# Tuning a minibinder against a helix-turn-helix regulator

The target, a helix-turn-helix transcriptional regulator from Fastidiosibacteraceae: MSISKNKLSAAQAISEITGHLYFGDMVKSLRMCDNISQAEMARSIGISRQYLCNIESGERKADVELALKFAEYLKHPKEFFISRLLEDQLYTAGLDYTITLKAS

The starting design, an 81-residue minibinder with four helices: NLKKEVFAYLQYLLMFPIPEKEGQAVLDLVNELKKVDAKDIKGLKKVQKKAKKLGDKFLKKLEAAVAANGGKYSPEVYARQ

Structure prediction before any mutation:
């Protein structure tokens, strides 16, 4: 049976509970899953704790440069991570697209 | 709250180009998490640990697929695993 059926069912179940996964929520969940404090992550990346807090809450938008620092610190592949940023940017503009980056 | 953050992590895992078996594994954790009271911190952390283990497996597979593709990321390469 194809991966899309179980994946779609799980995605629909979560979306009905929490809605869209905004980029800030994603960063927060990854940080918390690794038991990293905002202060520790912010210091390591070179931003203020308040700036990280604002990114996680959605009060501020991350740019590509900052998202690359997040990916490196959290140890996630940059292409995968940046795709999530771009999808979120499109979603907040009212466009529901899937983005997949491919290295040239 | 912790329950919301565990759902967010599982939601992130679903963005990986995963096969049916791995999608079922995420679905099983979603169903388990739904049954855990938001105030049951021990129960929520138990599900979070299971989700983390699954996420580490997804990351390992992605890293291996990229390595097998000459270090170049492509969703098609991961889907072939």
């Amino acid at each position: 049976m194809s991966i899309s059926k179980n994946k779609l069912s799980a995605a629909q179940a979560i979306s009905e509970i929490t809605g869209h996964l905004y980029f800030g929520d994603m960063v927060k969940s990854l940080r918390m899953c690794d038991n990293i404090s905002q202060a520790e992550m912010a210091r390591s990346i070179g931003i203020s704790r308040q700036y990280l807090c604002n990114i996680e809450s959605g009060e501020r938008k991350a740019d590509v440069e900052l998202a690359l620092k997040f990916a490196e610190y959290l140890k996630h592949p940059k292409e995968f991570f940046i795709s999530r940023l771009l999808e979120d940017q499109l979603y907040t503009a009212g466009l529901d697209y899937t983005i997949t980056l491919k290295a040239s | 709250n912790l329950k919301k953050e565990v759902f967010a992590y599982l939601q992130y895992l679903l963005m990986f180009p995963i096969p049916e078996k791995e999608g079922q594994a995420v679905l099983d954790l979603v169903n388990e998490l739904k049954k855990v009271d938001a105030k049951d911190i021990k129960g929520l952390k138990k599900v979070q640990k299971k989700a983390k283990k699954l996420g580490d497996k997804f990351l390992k597979k992605l890293e291996a697929a990229v390595a097998a593709n000459g270090g170049k990321y492509s969703p098609e390469v991961y889907a072939r695993q």

The site is mostly helical. The binder's first helix lies across nonpolar target residues, including I14, L21, M26, L30 and F80, with the charged D25, K28 and R84 nearby. Its second helix meets the target's N-terminal region, and its third reaches target C33, D34, H76 and P77. The loop that follows runs beside the target's C-terminal tail.

Every structure and outcome here is a computer prediction of binding, and none is measured. Each candidate adds mutations to the incumbent, the best binder design so far, and is compared with it.

## 1. F7Y+F16L+P75A

Binder F7, in helix 1, rests on target I14, I17 and T18. The binder's loop residue F16 touches target F80 and hydrogen bonds through its backbone to target K7, while P75 in binder helix 4 meets target T100.

Predicted binding is essentially unchanged, and the incumbent stays. Y7 keeps target I17 and T18 but loses I14, L16 preserves both contacts, and A75 only grazes the tail. Together, these small losses of packing seem affordable.

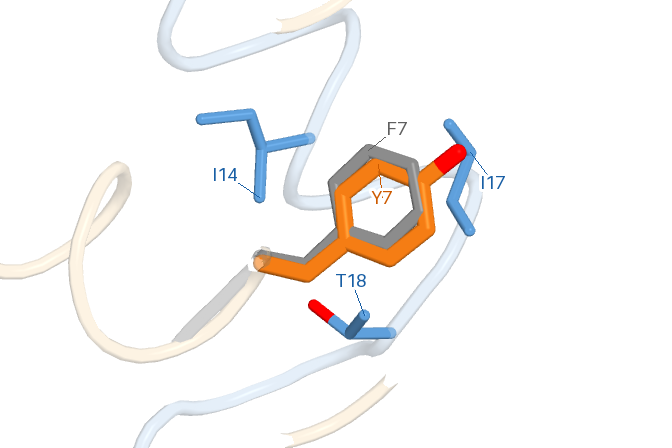
F7Y beside target I14, I17 and T18, with the old side chain gray, the new one orange and target residues blue. In every panel, a dashed line is a polar contact in that particular model; the text counts only contacts that most of the models share.

## 2. Q11S

In binder helix 1, Q11 lies against target I14 and L21 and hydrogen bonds to target T18 and the G19 backbone.

The prediction shows neither gain nor loss. The shorter serine retains only target I14. Glutamine's hydrogen bonds may be worth little overall, since polar groups give up bonds to water when they bond to a partner.

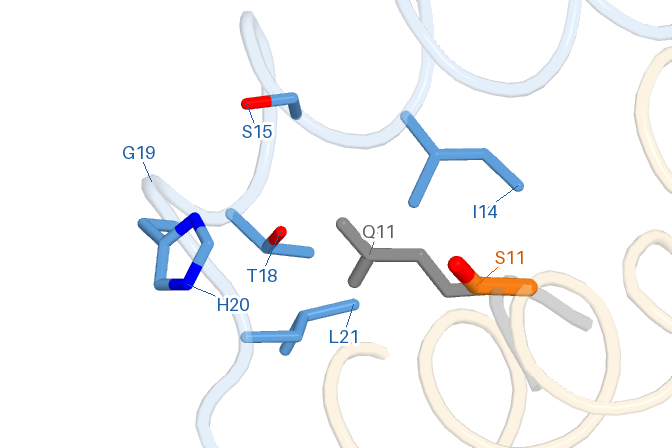
Q11S with target I14, T18, G19 and L21.

## 3. F16V+K52S+L59R

Binder F16 contacts target K7 and F80. In binder helix 3, K52 touches target C33 and forms a salt bridge with target D34, while L59 leans on target H76.

The result is a large predicted loss. V16 keeps its contacts, and S52 hydrogen bonds to the target's C33 backbone. R59 takes over the bridge to target D34 and lies against K75 and H76. The new bridge may be a poor substitute, or branched valine may strain the loop, but no single cause is isolated.

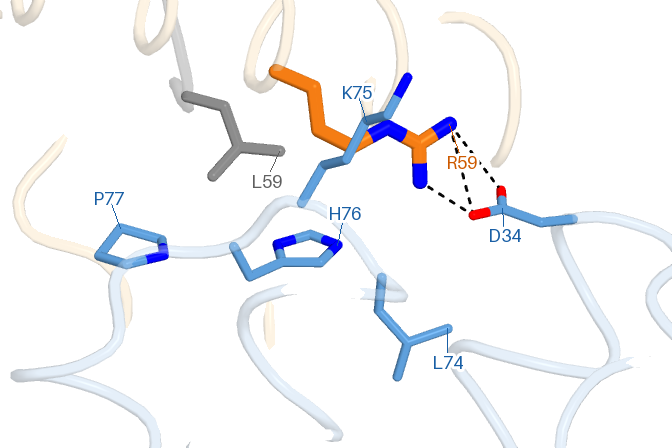
L59R with target D34, K75, H76 and P77.

## 4. Y12K+Q48A+L59V

Y12, in binder helix 1, sits among target M26, L30, H76 and F80 and hydrogen bonds to that histidine. From binder helix 3, Q48 touches target C33 and L59 touches target H76.

This candidate suffers a large predicted loss. It cannot be placed reliably on the target, so its contacts are unknown. Putting a charge into largely nonpolar surroundings is a plausible cause, although both shortened side chains may contribute.

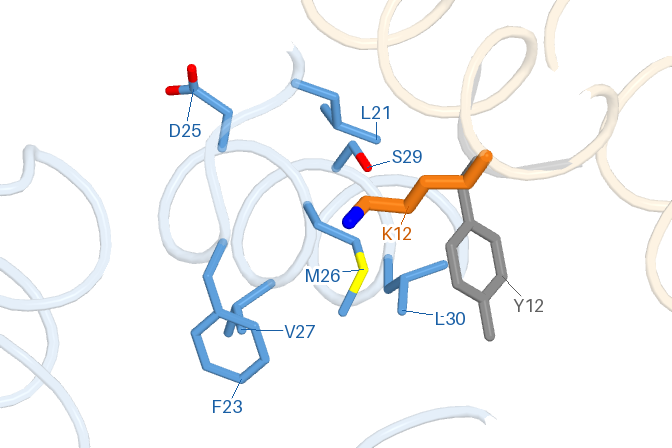
Y12K laid onto the earlier design's pose, near target L21, M26 and L30.

## 5. Y12F

This mutation removes only the hydroxyl of binder Y12, the group that hydrogen bonds to target H76.

Predicted binding holds level. F12 lacks the bond but still touches target M26, L30, H76 and F80. As a single change, it is good evidence that the hydroxyl is dispensable and that the ring supplies whatever this position contributes.

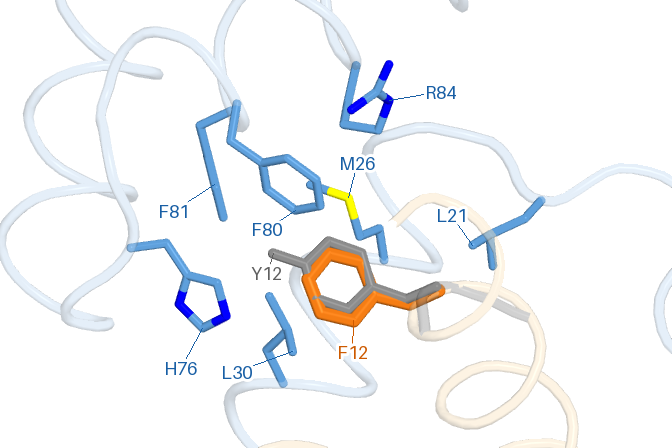
Y12F among target M26, L30, H76 and F80.

## 6. F16L

Binder F16, which touches target F80 and bonds to target K7, now changes alone.

There is no appreciable predicted change. Leucine still reaches target F80, and the bond to target K7 survives, as it can when the backbone makes it. An aromatic ring appears unnecessary here.

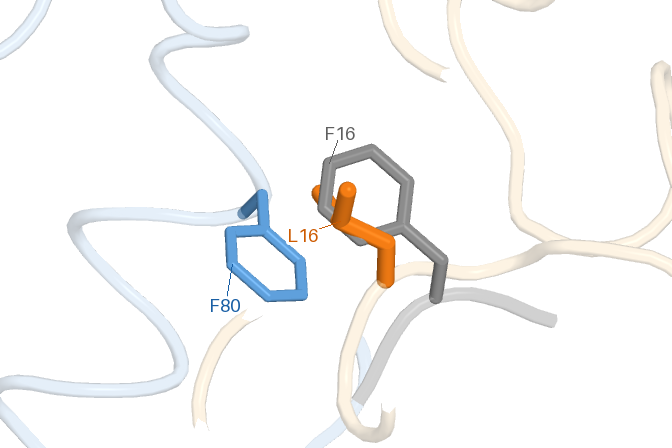
F16L next to target F80.

## 7. Y9W+Y12T+M15E

All three positions lie in binder helix 1. Y9 covers target L30 and C33, Y12 contacts target M26, L30, H76 and F80, and M15 touches target L21 and R84.

A predicted loss follows. W9 keeps its partners and adds target S29, but T12 no longer reaches target H76 or F80. E15 meets target F80 and forms a salt bridge with R84, yet also sits near the target's negative E87. The missing ring, the repulsion or both could outweigh the new bridge.

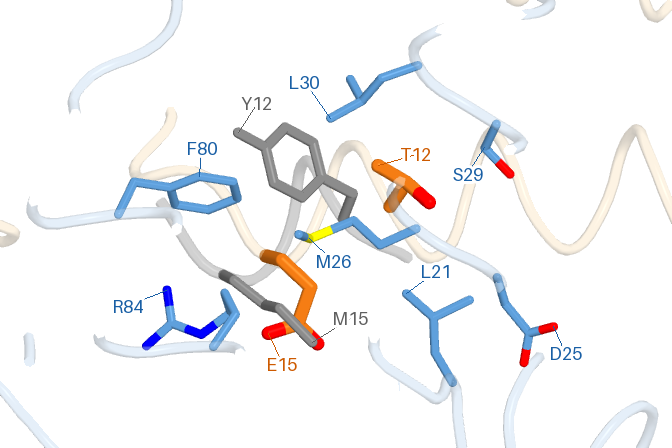
Y12T+M15E with target M26, L30, F80 and R84.

## 8. P17A+L59R+K72S

The binder's loop residue P17 only brushes target K7 and F80. Binder L59 rests on target H76, and K72, in the binder's last loop, hydrogen bonds to the target's S104 backbone.

The prediction is a tie, leaving the starting design as incumbent. A17 has no lasting contact, R59 makes only glancing ones, and S72 bonds to target S104 backbone to backbone. Because L59R is tolerated here, candidate 3's loss more likely involves K52S, F16V or the combination.

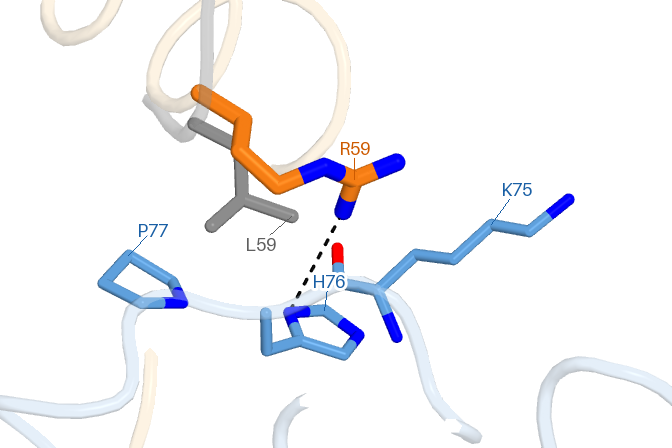
L59R beside target K75, H76 and P77.

## 9. A79L

Binder A79 sits in helix 4 and has no stable contact with the target.

The mutation brings a predicted gain, and A79L is carried forward in the new incumbent. L79 has no stable contact either. Elsewhere, binder I18 picks up target K7 and binder L59 picks up target P77, while binder M15 leaves target L21. These shifts do not clearly explain the gain, which may be indirect.

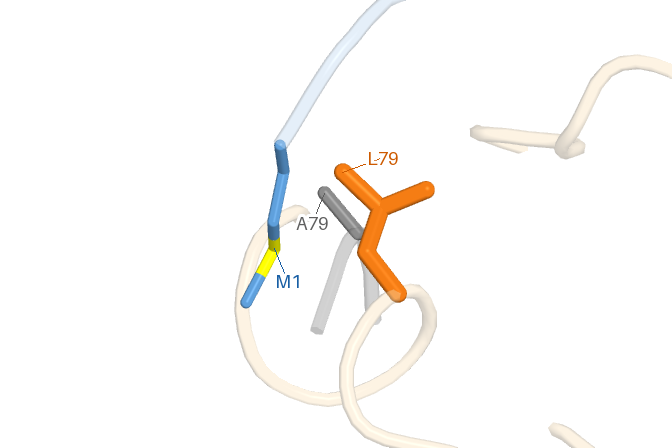
A79L with target M1.

## 10. E5T+Q11D+S74D

In binder helix 1, E5 touches target M32 and forms a salt bridge with target K28, while Q11 contacts target I14, L21 and the G19 backbone. The binder's loop residue S74 lies against target K102.

Together they give a predicted gain, and all three join A79L in the incumbent. T5 gives up its bridge and sits against target S29 and M32. D11 keeps target I14 and L21 and forms a salt bridge with R84, while D74 forms another with target K102. Pairing acids with these two positive side chains is a plausible explanation, though no mutation can be credited alone.

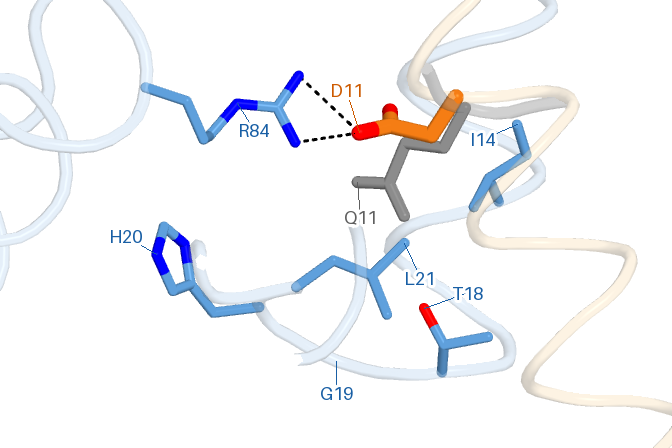
Q11D with target I14, G19, L21 and R84.

## 11. I18P+L62N+E63D

Binder I18, in a loop, skims target S4 and K7. In binder helix 3, L62 covers target P77 and F80, and E63 has no regular target partner.

Predicted binding stays about where it was. P18 settles against target K7, N62 scarcely reaches target P77, and D63 remains unengaged. Binder F16 also loses its backbone bond to target K7. Either the lost contacts matter little or the new packing offsets them.

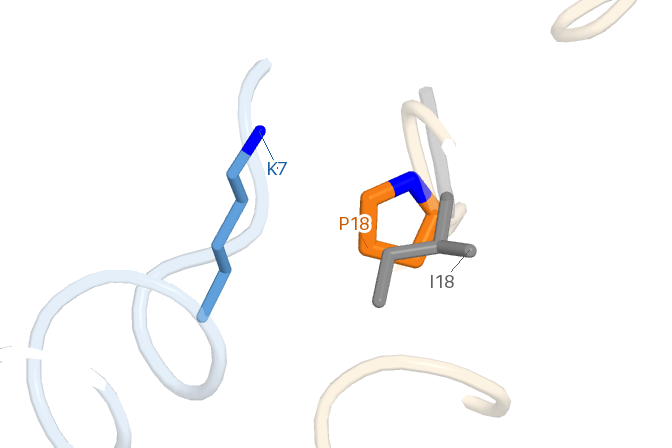
I18P beside target K7.

## 12. R80A

Binder R80, near the end of helix 4, makes no sustained target contact.

Neither a gain nor a loss is predicted. Alanine likewise stays clear of the target, suggesting that the arginine's length and charge add little to the interface.

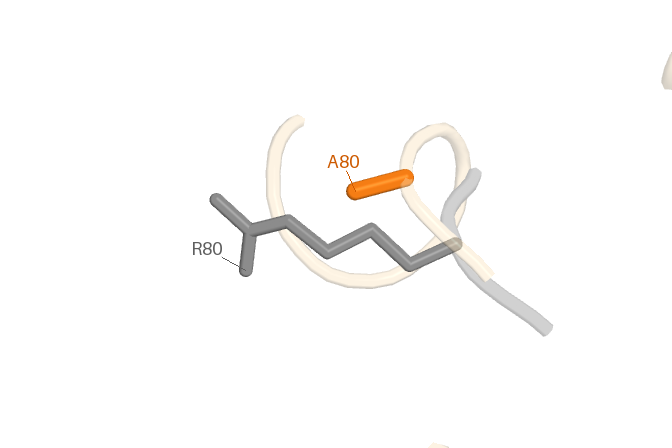
R80A, with no target residue close enough to be drawn.

## 13. Y9S+K52L+P75K

Binder Y9 now spans target S29, L30 and C33. Binder K52 touches target C33 and pairs with D34, and binder P75 meets target K102.

The candidate shows a predicted loss. S9 and L52 make only faint contact, the bridge to target D34 disappears, and K75 shifts to target L101. Loosening the patch around target C33 and D34 is a likely cause. Candidate 3 also replaces binder K52 and loses, but neither case isolates it.

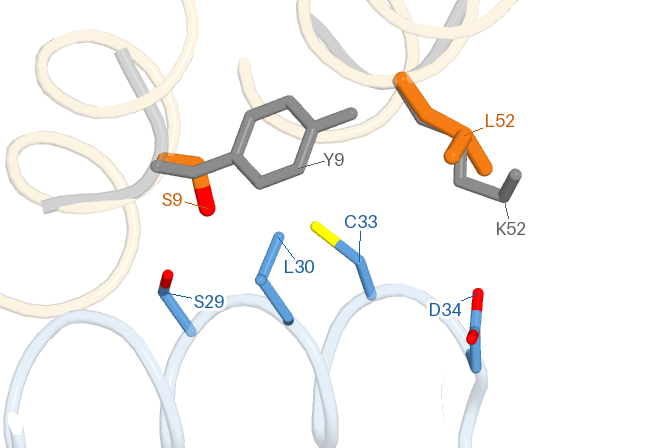
Y9S+K52L with target S29, L30, C33 and D34.

## 14. L10I

L10, in binder helix 1, lies just within reach of target I14.

The predicted outcome is a draw. Isoleucine sits more fully against target I14, while binder L59 loses target H76. Swapping these similarly nonpolar isomers seems to rearrange packing without improving it overall.

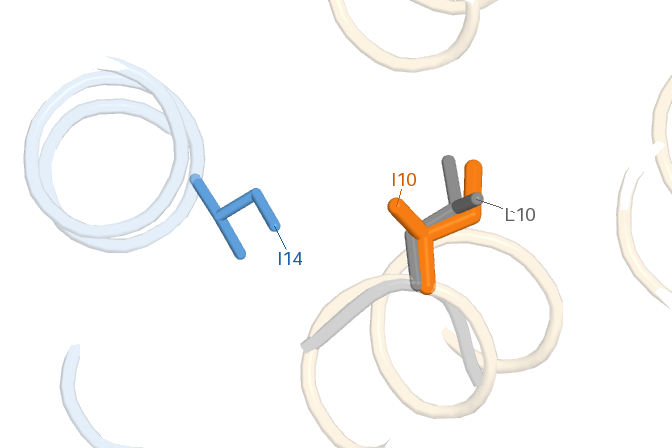
L10I next to target I14.

## 15. M15V+F16Y+K72Q

Binder M15 now rests on target F80 and R84, and binder F16 contacts target K7 and F80. Binder K72 lies along target A103 and S104, bonding to the latter's backbone.

Little changes in predicted binding. V15 and Y16 preserve their contacts, while Q72 keeps only target A103. Position 15 apparently accepts a smaller nonpolar residue, and the lysine's hydrogen bond seems optional.

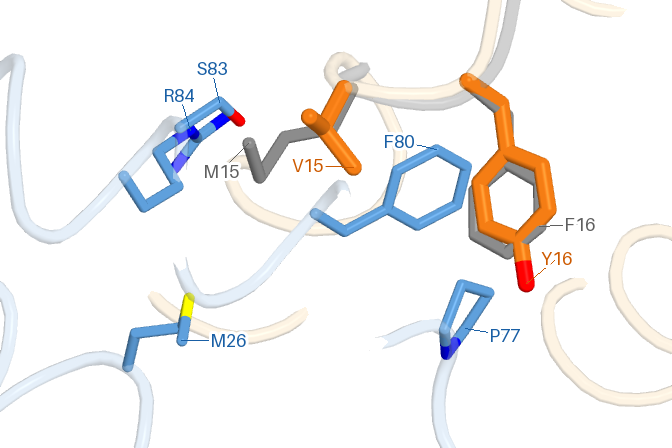
M15V+F16Y with target M26, P77, F80 and R84.

## 16. L79M

In the current incumbent, binder L79 has come to touch target M1.

Predicted binding is comparable, so the incumbent stands. Methionine makes the same contact, probably because it offers a nonpolar side chain of similar size.

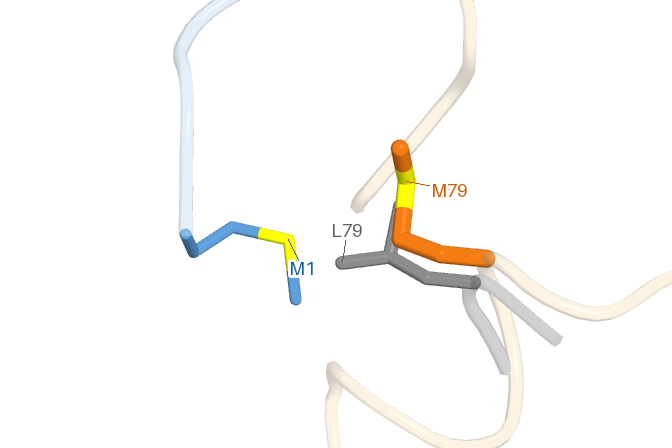
L79M beside target M1.

## The best design and what the target wants

The best design is candidate 10, carrying E5T+Q11D+S74D+A79L. It shows a large predicted gain over the start, and its interface is modelled with confidence.

Its sequence: NLKKTVFAYLDYLLMFPIPEKEGQAVLDLVNELKKVDAKDIKGLKKVQKKAKKLGDKFLKKLEAAVAANGGKYDPEVYLRQ

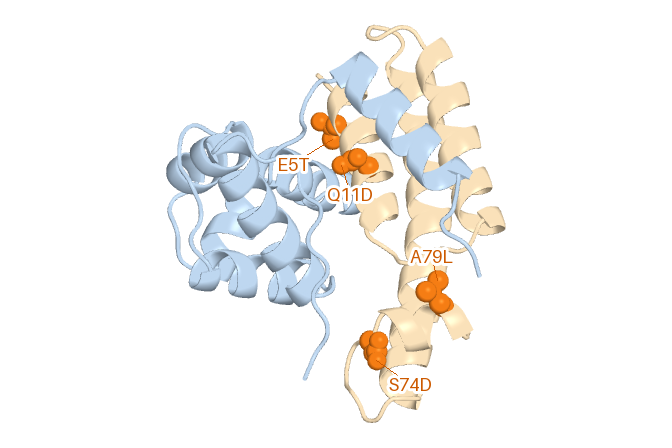
The final complex, with the target pale blue, the binder pale orange and side chains that differ from the start shown as orange spheres.

The predictions favor a binder whose first helix covers the target's nonpolar surface. Binder position 12 is best kept aromatic, either tyrosine or phenylalanine, against target M26, L30, H76 and F80. A large side chain at 9 and lysine at 52 appear to secure the patch around target C33 and D34, although that evidence comes from combined mutations.

Around this core, the predictions favor aspartates at binder positions 11 and 74, facing target R84 and K102, as a set with threonine at 5. Leucine at 79 gives the only predicted gain traced to a single mutation, and methionine serves about equally. There is more freedom at binder position 15, which takes methionine or valine, and at 16, which takes phenylalanine, leucine or tyrosine.

The predictions disfavor combinations that put a small polar or charged residue at binder position 12, strip away the side chains at 9 and 52, or place an acid at 15 near target E87. New salt bridges appear in predicted gains and losses alike, so each should be weighed against nearby charges and any packing given up.